The target is a bacterial GDP-mannose pyrophosphatase, an enzyme that cleaves the sugar nucleotide GDP-mannose. The site of interest lies along the strands near its N-terminus and the neighboring loops.

The target sequence, which may cover only one domain: MMPRILSRHIIHTTPWLRLIEKVVELHPGKNDESFYCITQPAYVSVMTQLEDGKIALVNQFRPCVEEYTWEFPGGTVDQGESPAEAAKREVEEETGLIVRELIYLGKHHPDTGRLQIDSHSFFARAAVAGNTAQAEQGLTVKHVTVENLNRMILSGEFKTQLHLGVYAVVLLRGIVLKGS

The starting design, a helical minibinder of 73 residues: SKPKELGIALGEALVAELKGAGATIDDVDDAMDEVLEEADKLIAKAGKKTAWDIIEIAKHAYNKLDEFRKTLQ

Structure prediction before any mutation:
């Protein structure tokens, strides 16, 4: 028998997220249990490779972990925008690159225990738009070789777990990374 | 507050409509999702202060629908 969702109650909300208590009957005849979920708009993450084989990374301060983190380009899907449109837009805005090819990798759950958020993963091939590219304010852009990205992952310098999952899917799908 | 009062009133109107239509739990779930979807559309067009008002209205309307949903179980 399927568990029953008995209640969905919004505890707190801002323009960016909602905290919802779900009261659930997991087992018939047992006490109901409360689970707490954070919902947000859909998100995109884009592993982006340039023509020379380097991977575009962005670095920004993440208040939730109080660190500057290296990440793939990405962000929230805007109202009226598809995930693919958001992926292209976020890469171009954050890195100044021109997206030439975009491959959808799937919709993923970032954290099934806490987060009710659709995360859409992409791989992109991109080109430099001349020397006029500007980093988004508060963002640093770096182009790294695949070998250097791998070293950053193994050392813990790159630790954004959602993006480790994106990279894993890229490899498992057999997407050929240039210069590897 | 005015957004809270408006949200409660909206929720009560939606519940009355659903009761009159003999709504199922699935119908109430659809209405709850619709409240949030419409709020998101309005927020996308709003300035920051208006966005907070829309969010507060939607929260209270959504929670009123949840109260009704509980009675259908």
């Amino acid at each position: 028998m399927m568990p029953r969702i008995l209640s969905r109650h919004i505890i707190h909300t801002t323009p960016w997220l909602r905290l919802i208590e779900k009261v659930v009957e997991l087992h018939p005849g047992k006490n109901d249990e409360s689970f707490y979920c954070i919902t947000q708009p859909a998100y995109v993450s884009v592993m982006t490779q340039l023509e020379d084989g380097k991977i575009a990374l962005v670095n920004q301060f993440r208040p939730c972990v109080e660190e500057y983190t290296w990440e793939f380009p990405g962000g929230t899907v805007d109202q009226g925008e598809s995930p693919a449109e958001a992926a292209k837009r976020e890469v171009e805005e954050e890195t100044g690159l021109i997206v030439r090819e975009l491959i959808y990798l799937g919709k993923h759950h970032p954290d099934t225990g806490r987060l009710q958020i659709d995360s859409h993963s992409f791989f992109a091939r991109a080109a430099v738009a001349g020397n006029t590219a500007q980093a988004e304010q508060g963002l640093t852009v770096k182009h790294v070789t695949v070998e250097n990205l791998n070293r950053m992952i193994l050392s813990g310098e790159f630790k954004t777990q959602l993006h480790l999952g994106v990279y894993a899917v890229v490899l498992l799908r057999g997407i050929v990374l240039k210069g590897s | 507050s005015k957004p809270k009062e408006l949200g409660i009133a909206l929720g009560e109107a939606l519940v009355a409509e659903l009761k009159g239509a003999g709504a199922t739990i699935d119908d109430v779930d659809d209405a709850m999702d619709e409240v949030l979807e419409e709020a998101d559309k309005l927020i996308a067009k709003a300035g920051k202060k208006t966005a907070w008002d829309i969010i507060e209205i939607a929260k209270h309307a959504y929670n009123k629908l949840d109260e009704f949903r509980k009675t259908l179980q």

All structures and outcomes here come from computation, and none from experiment. Each variant is built on the best design so far, called the template, and compared with it.

## Position 63, glutamine

The starting design has no reliably modelled placement on the target, so Asn63, in the binder's third helix, has no known partners. What does changing asparagine 63 to glutamine do to the interaction?

It is predicted to loosen it. Glutamine offers the same amide on a longer arm, but this variant also lacks a dependable placement, so contacts cannot explain the result. Asn63 stays.

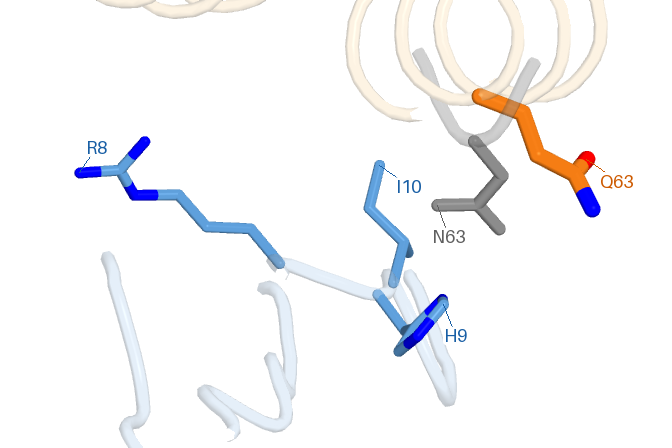
Asparagine 63 to glutamine near the target's Arg8, His9 and Ile10, with the old side chain gray, the new one orange and target residues blue. Here and below, any dashes link polar atoms that lie close in one sampled model; the text counts only contacts that most of the models share.

## Position 66, asparagine

The binder's Asp66, one turn along the same helix, likewise has no contacts that can be trusted. Is the effect of aspartate 66 to asparagine on affinity positive, negative, or null?

Positive, by prediction. The binder now takes a defined position, with Asn66 lying against the target's Ser7 and Arg8 and hydrogen bonding to Ser7 and the Arg8 backbone. An amide can donate hydrogen bonds as well as accept them, which probably suits an exposed strand better than a carboxylate does. This variant becomes the template.

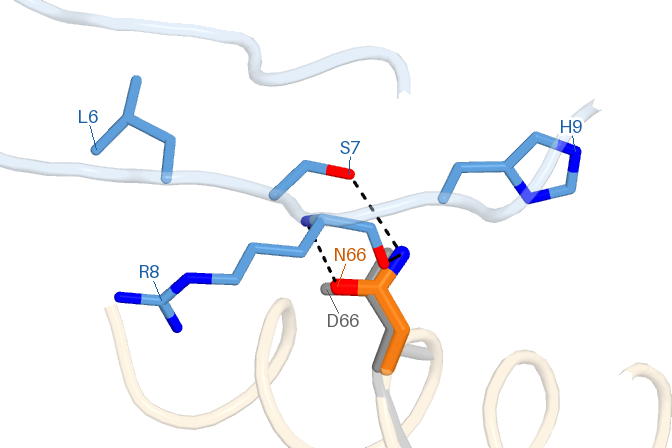
Aspartate 66 to asparagine, with the target's Leu6, Ser7, Arg8 and His9.

## Position 55, alanine

Earlier in the third helix, the binder's Ile55 rests against the target's Thr13 and Pro15. Could changing isoleucine 55 to alanine give the binder a tighter hold?

Yes, the predicted hold is much tighter. Ala55 only grazes the target's Thr13, Thr14 and Pro15, but the binder's Ile43 and Ala51 now settle against Pro15. The branched isoleucine may have been propping the surfaces apart, so that trimming it lets the target's loop nestle in. The template now carries both Asn66 and Ala55.

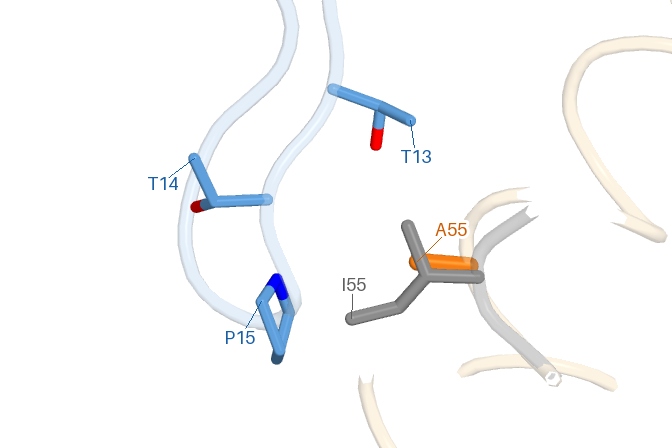
Isoleucine 55 to alanine, with the target's Thr13, Thr14 and Pro15.

## Position 56, aspartate

Next door, the binder's Glu56 just brushes the target's Thr13. Does changing glutamate 56 to aspartate raise binding?

It doesn't; predicted binding is flat. Asp56 keeps the negative charge and the same faint contact, suggesting that side-chain length matters little at this fringe of the interface. The template keeps Glu56.

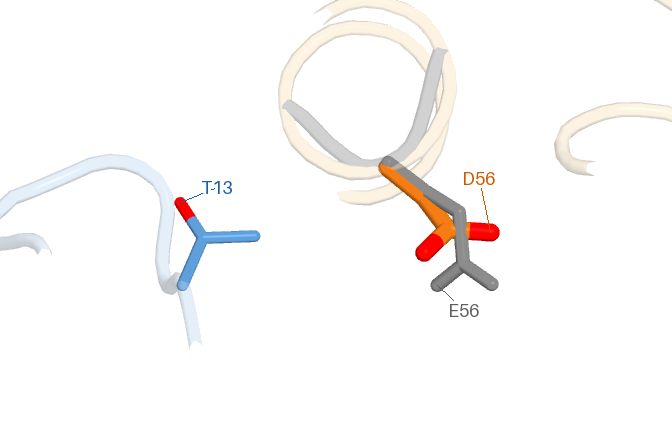
Glutamate 56 to aspartate beside the target's Thr13.

## Position 73, asparagine

Gln73, on the binder's tail, leans on the target's Leu6 and hydrogen bonds to its backbone. True or false: would the glutamine 73 to asparagine variant outperform the template?

False, the two are expected to tie. Asn73 preserves both the hydrogen bond and the packing, perhaps because a chain end can adjust to a shorter side chain. Gln73 remains.

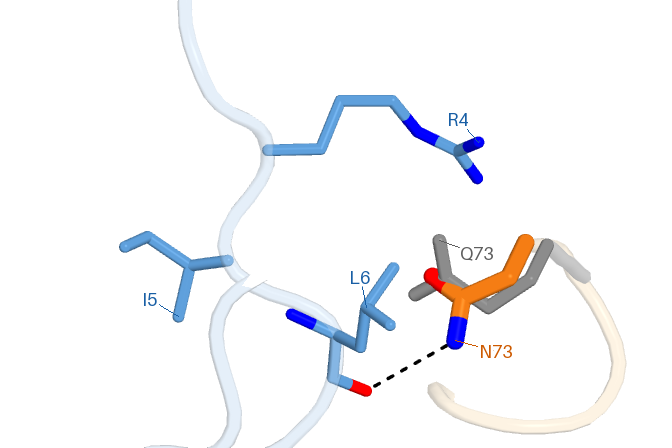
Glutamine 73 to asparagine, with the target's Arg4, Ile5 and Leu6.

## Position 69, glutamate

Late in the third helix, the binder's Arg69 hydrogen bonds to the backbone of the target's Ile5 and sits close to the target's Arg8, another positive charge. What does arginine 69 to glutamate do to the interaction?

It loosens the modelled interaction. Although opposite charges might be expected to pair, Glu69 finds no lasting partner, and the binder's Asn66 loses its packing on the target's Ser7. The cost may lie in an acid unsettling this neighboring contact, more than in the missing arginine. The substitution is dropped.

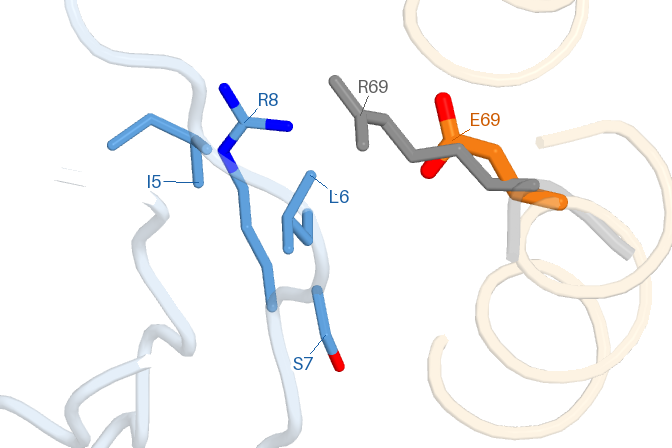
Arginine 69 to glutamate, with the target's Ile5, Leu6, Ser7 and Arg8.

## Position 73, arginine

The template's Gln73 still meets the target's Leu6 through packing and a backbone hydrogen bond. Is the effect of glutamine 73 to arginine on affinity positive, negative, or null?

Null, as computed. Arg73 makes no persistent contact with the target, which suggests that the glutamine's contacts contribute little. The template is unchanged.

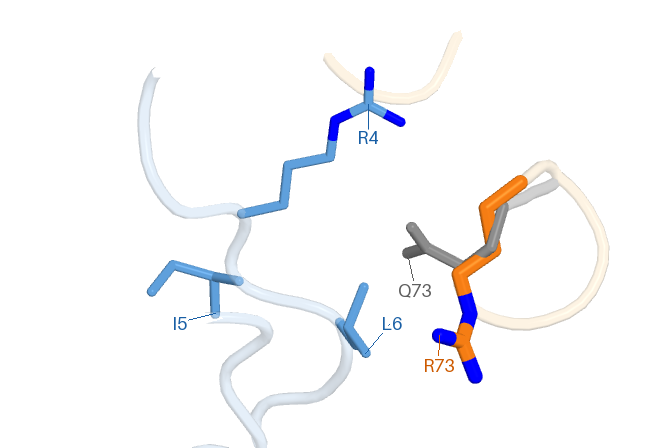
Glutamine 73 to arginine, with the target's Arg4, Ile5 and Leu6.

## Position 62, phenylalanine

Midway along the third helix, the binder's Tyr62 lies against the target's Arg8 and Ile10. Could tyrosine 62 to phenylalanine tighten the hold?

No, the predicted hold stays similar. Phe62 covers the same residues, so the ring seems to supply the contact while the hydroxyl is dispensable. Tyr62 is retained.

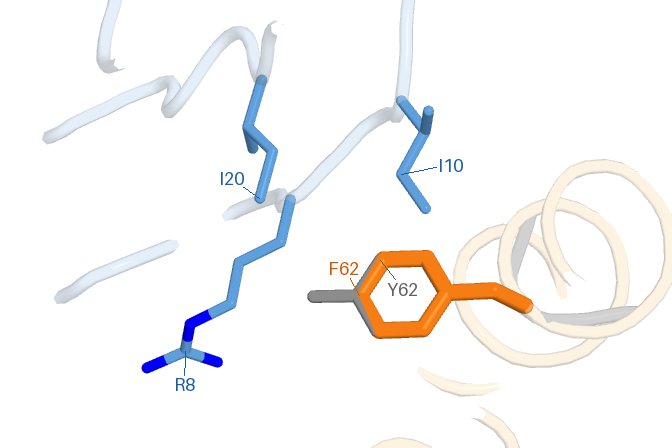
Tyrosine 62 to phenylalanine, with the target's Arg8, Ile10 and Ile20.

## Position 73, leucine

The binder's Gln73 touches the target's hydrophobic Leu6 and bonds to its backbone through a polar tip. Does glutamine 73 to leucine raise binding?

It doesn't; computed binding is level. Leu73 still packs against Leu6, but the hydrogen bond is gone. With amide, charged and hydrophobic side chains all faring alike, the tail appears to bear little of the load. Gln73 stays.

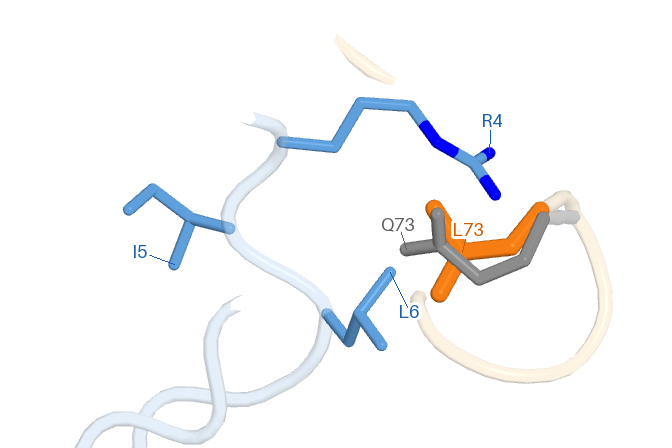
Glutamine 73 to leucine, with the target's Arg4, Ile5 and Leu6.

## Position 69, tyrosine

The template's Arg69 reaches the backbone of the target's Ile5, with the like-charged Arg8 close by. True or false: would the arginine 69 to tyrosine variant bind better than the template?

False, the prediction is a tie. Tyr69 keeps a hydrogen bond to the Ile5 backbone, adds one to Arg8 and lies across the target's Leu6 and Ser7. These richer contacts bring no clear gain, so this position probably does not limit the interaction. Arg69 remains.

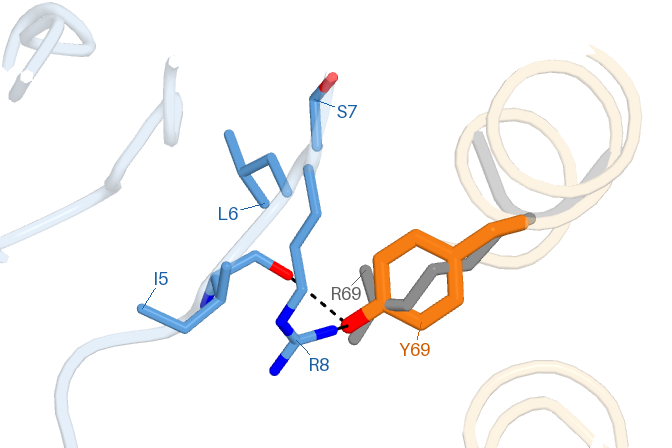
Arginine 69 to tyrosine, with the target's Ile5, Leu6, Ser7 and Arg8.

## Position 63, phenylalanine

In the current template, the binder's Asn63 fits against the target's His9 and Ile10, hydrogen bonding to His9 and to the Ile10 backbone. What does asparagine 63 to phenylalanine do to the interaction?

It is predicted to loosen it greatly. Phe63 hardly reaches His9, and its ring cannot replace the amide's hydrogen bonds. The binder's Lys59 also loses its bond to the target's Ile11 backbone, and the binder's Lys70 comes away from the target's Ser7. Together with the glutamine result, this suggests that the position needs a side chain both short and polar. Asn63 is kept.

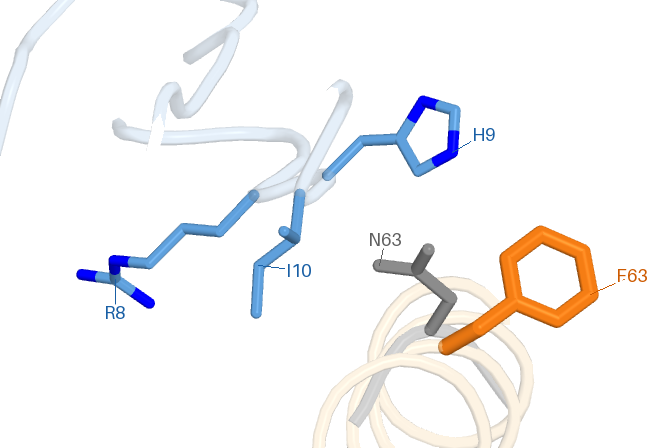
Asparagine 63 to phenylalanine, with the target's Arg8, His9 and Ile10.

## Position 59, isoleucine

The binder's Lys59, in the third helix, stretches along the target's Ile10 and Thr13 and hydrogen bonds to the Ile11 backbone. Is the effect of lysine 59 to isoleucine on affinity positive, negative, or null?

Strongly negative, in the prediction. Ile59 packs against the target's Ile10, His12 and Thr13, but the backbone bond disappears. Hydrophobic contact apparently cannot replace a long side chain that delivers a hydrogen-bond donor to the strand. The template keeps Lys59.

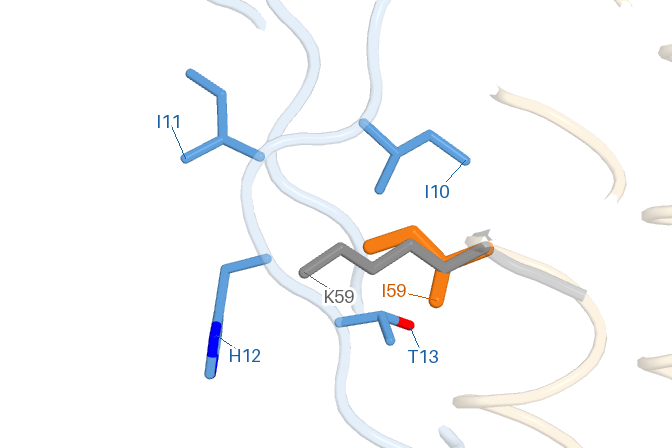
Lysine 59 to isoleucine, with the target's Ile10, Ile11, His12 and Thr13.

## Position 52, tyrosine

Near the start of the third helix, the binder's Trp52 covers the target's Thr14, Pro15 and Trp16. Could tryptophan 52 to tyrosine give a tighter hold?

No, the modelled hold is much the same. Tyr52 meets the same residues, so a smaller aromatic face seems sufficient for this loop. Trp52 stays in place.

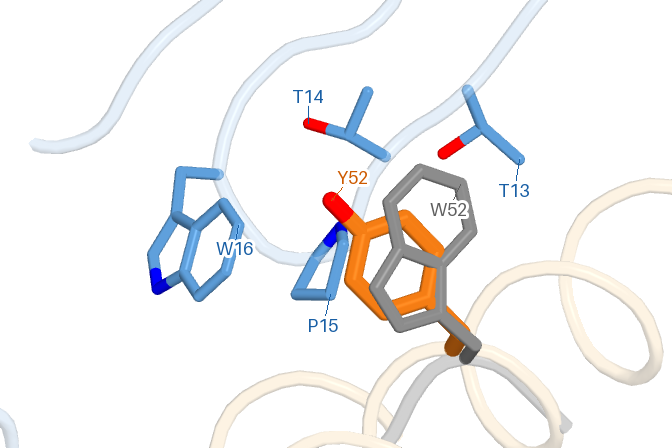
Tryptophan 52 to tyrosine, with the target's Thr14, Pro15 and Trp16.

## Position 40, tyrosine

In the binder's second helix, Asp40 forms a salt bridge with the target's Arg18. Does aspartate 40 to tyrosine raise binding?

It doesn't; it lowers predicted binding. Tyr40 hydrogen bonds to Arg18 and packs against both it and the target's Pro41, but the charge pairing is lost. That pairing is probably worth more than the added surface. Asp40 is retained.

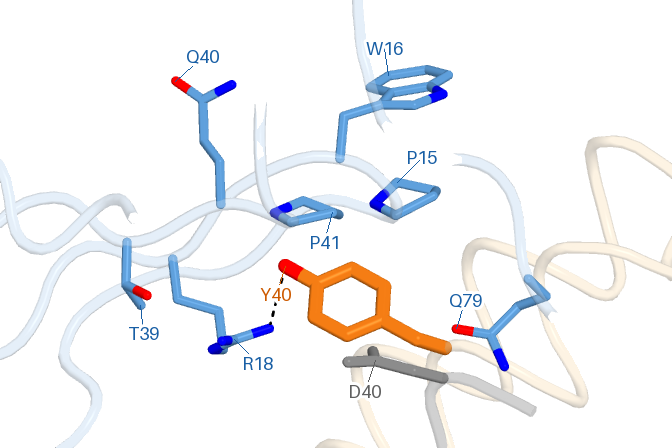
Aspartate 40 to tyrosine, with target residues including Trp16, Arg18 and Pro41.

## Position 69, alanine

The binder's Arg69 still bonds to the target's Ile5 backbone from its place near the target's Arg8. True or false: would the arginine 69 to alanine variant outperform the template?

False, the two are predicted to tie. Ala69 keeps no stable contact with the target, so the arginine's hydrogen bond looks expendable. This suggests that the setback with glutamate comes from introducing an acid. The template is unchanged.

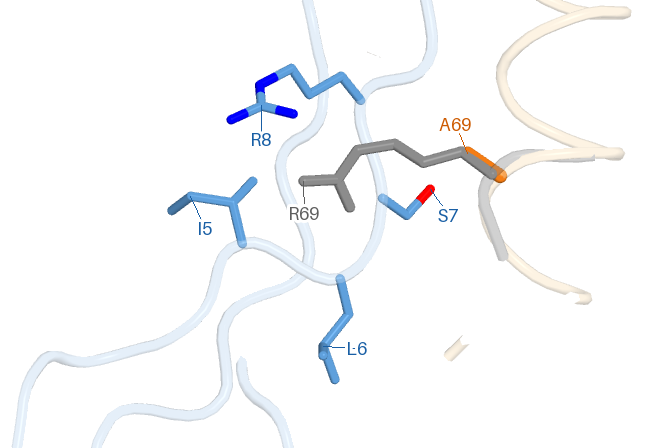
Arginine 69 to alanine, with the target's Ile5, Leu6, Ser7 and Arg8.

## Position 59, aspartate

The template's Lys59 lies along the target's Ile10 and Thr13 while bonding to the Ile11 backbone. What does lysine 59 to aspartate do to the interaction?

It loosens the computed interaction sharply. Asp59 still touches Ile10 and Thr13 but makes no bond to Ile11. Like isoleucine, a charged aspartate has no side-chain donor, and that shared lack is the likely reason both fare so poorly. Lys59 stays.

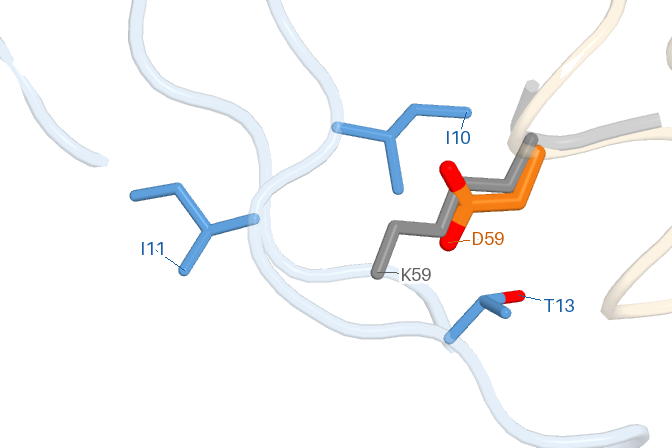
Lysine 59 to aspartate, with the target's Ile10, Ile11 and Thr13.

## The resulting design

The best design carries aspartate 66 to asparagine and isoleucine 55 to alanine. It is predicted to bind far better than the starting design, with a confidently modelled interface.

Its sequence: SKPKELGIALGEALVAELKGAGATIDDVDDAMDEVLEEADKLIAKAGKKTAWDIAEIAKHAYNKLNEFRKTLQ

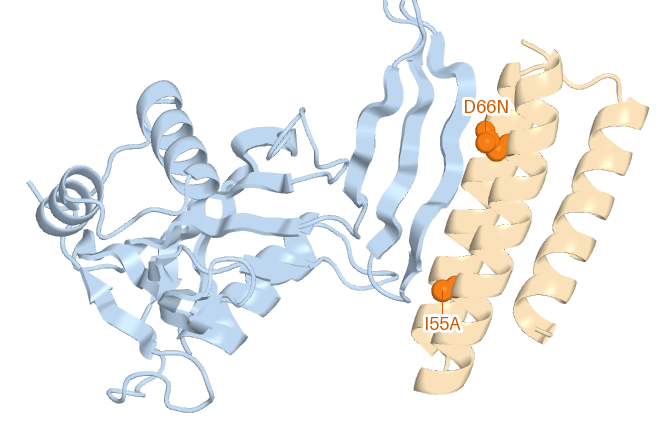
The whole final complex, with the target pale blue, the binder pale orange and side chains that differ from the start as orange spheres.

The predictions favor a helix laid along the target's strand from Ser7 to Thr13, with polar side chains that hydrogen bond to its backbone. The binder's Lys59, Asn63 and Asn66 appear to carry this interface, with a long donor at 59 and short amides at 63 and 66. Beside the target's Pro15, a small residue at binder position 55 is favored, as is an acid at 40 facing the target's Arg18. Either aromatic tried serves at 52 and at 62, while 56 and 73 tolerate every substitution tested, and 69 accepts tyrosine or alanine.

The predictions disfavor isoleucine at 55, larger side chains at 63, acids at 59, 66 or 69, and giving up the hydrogen bond at 59 or the salt bridge at 40 in return for more packing.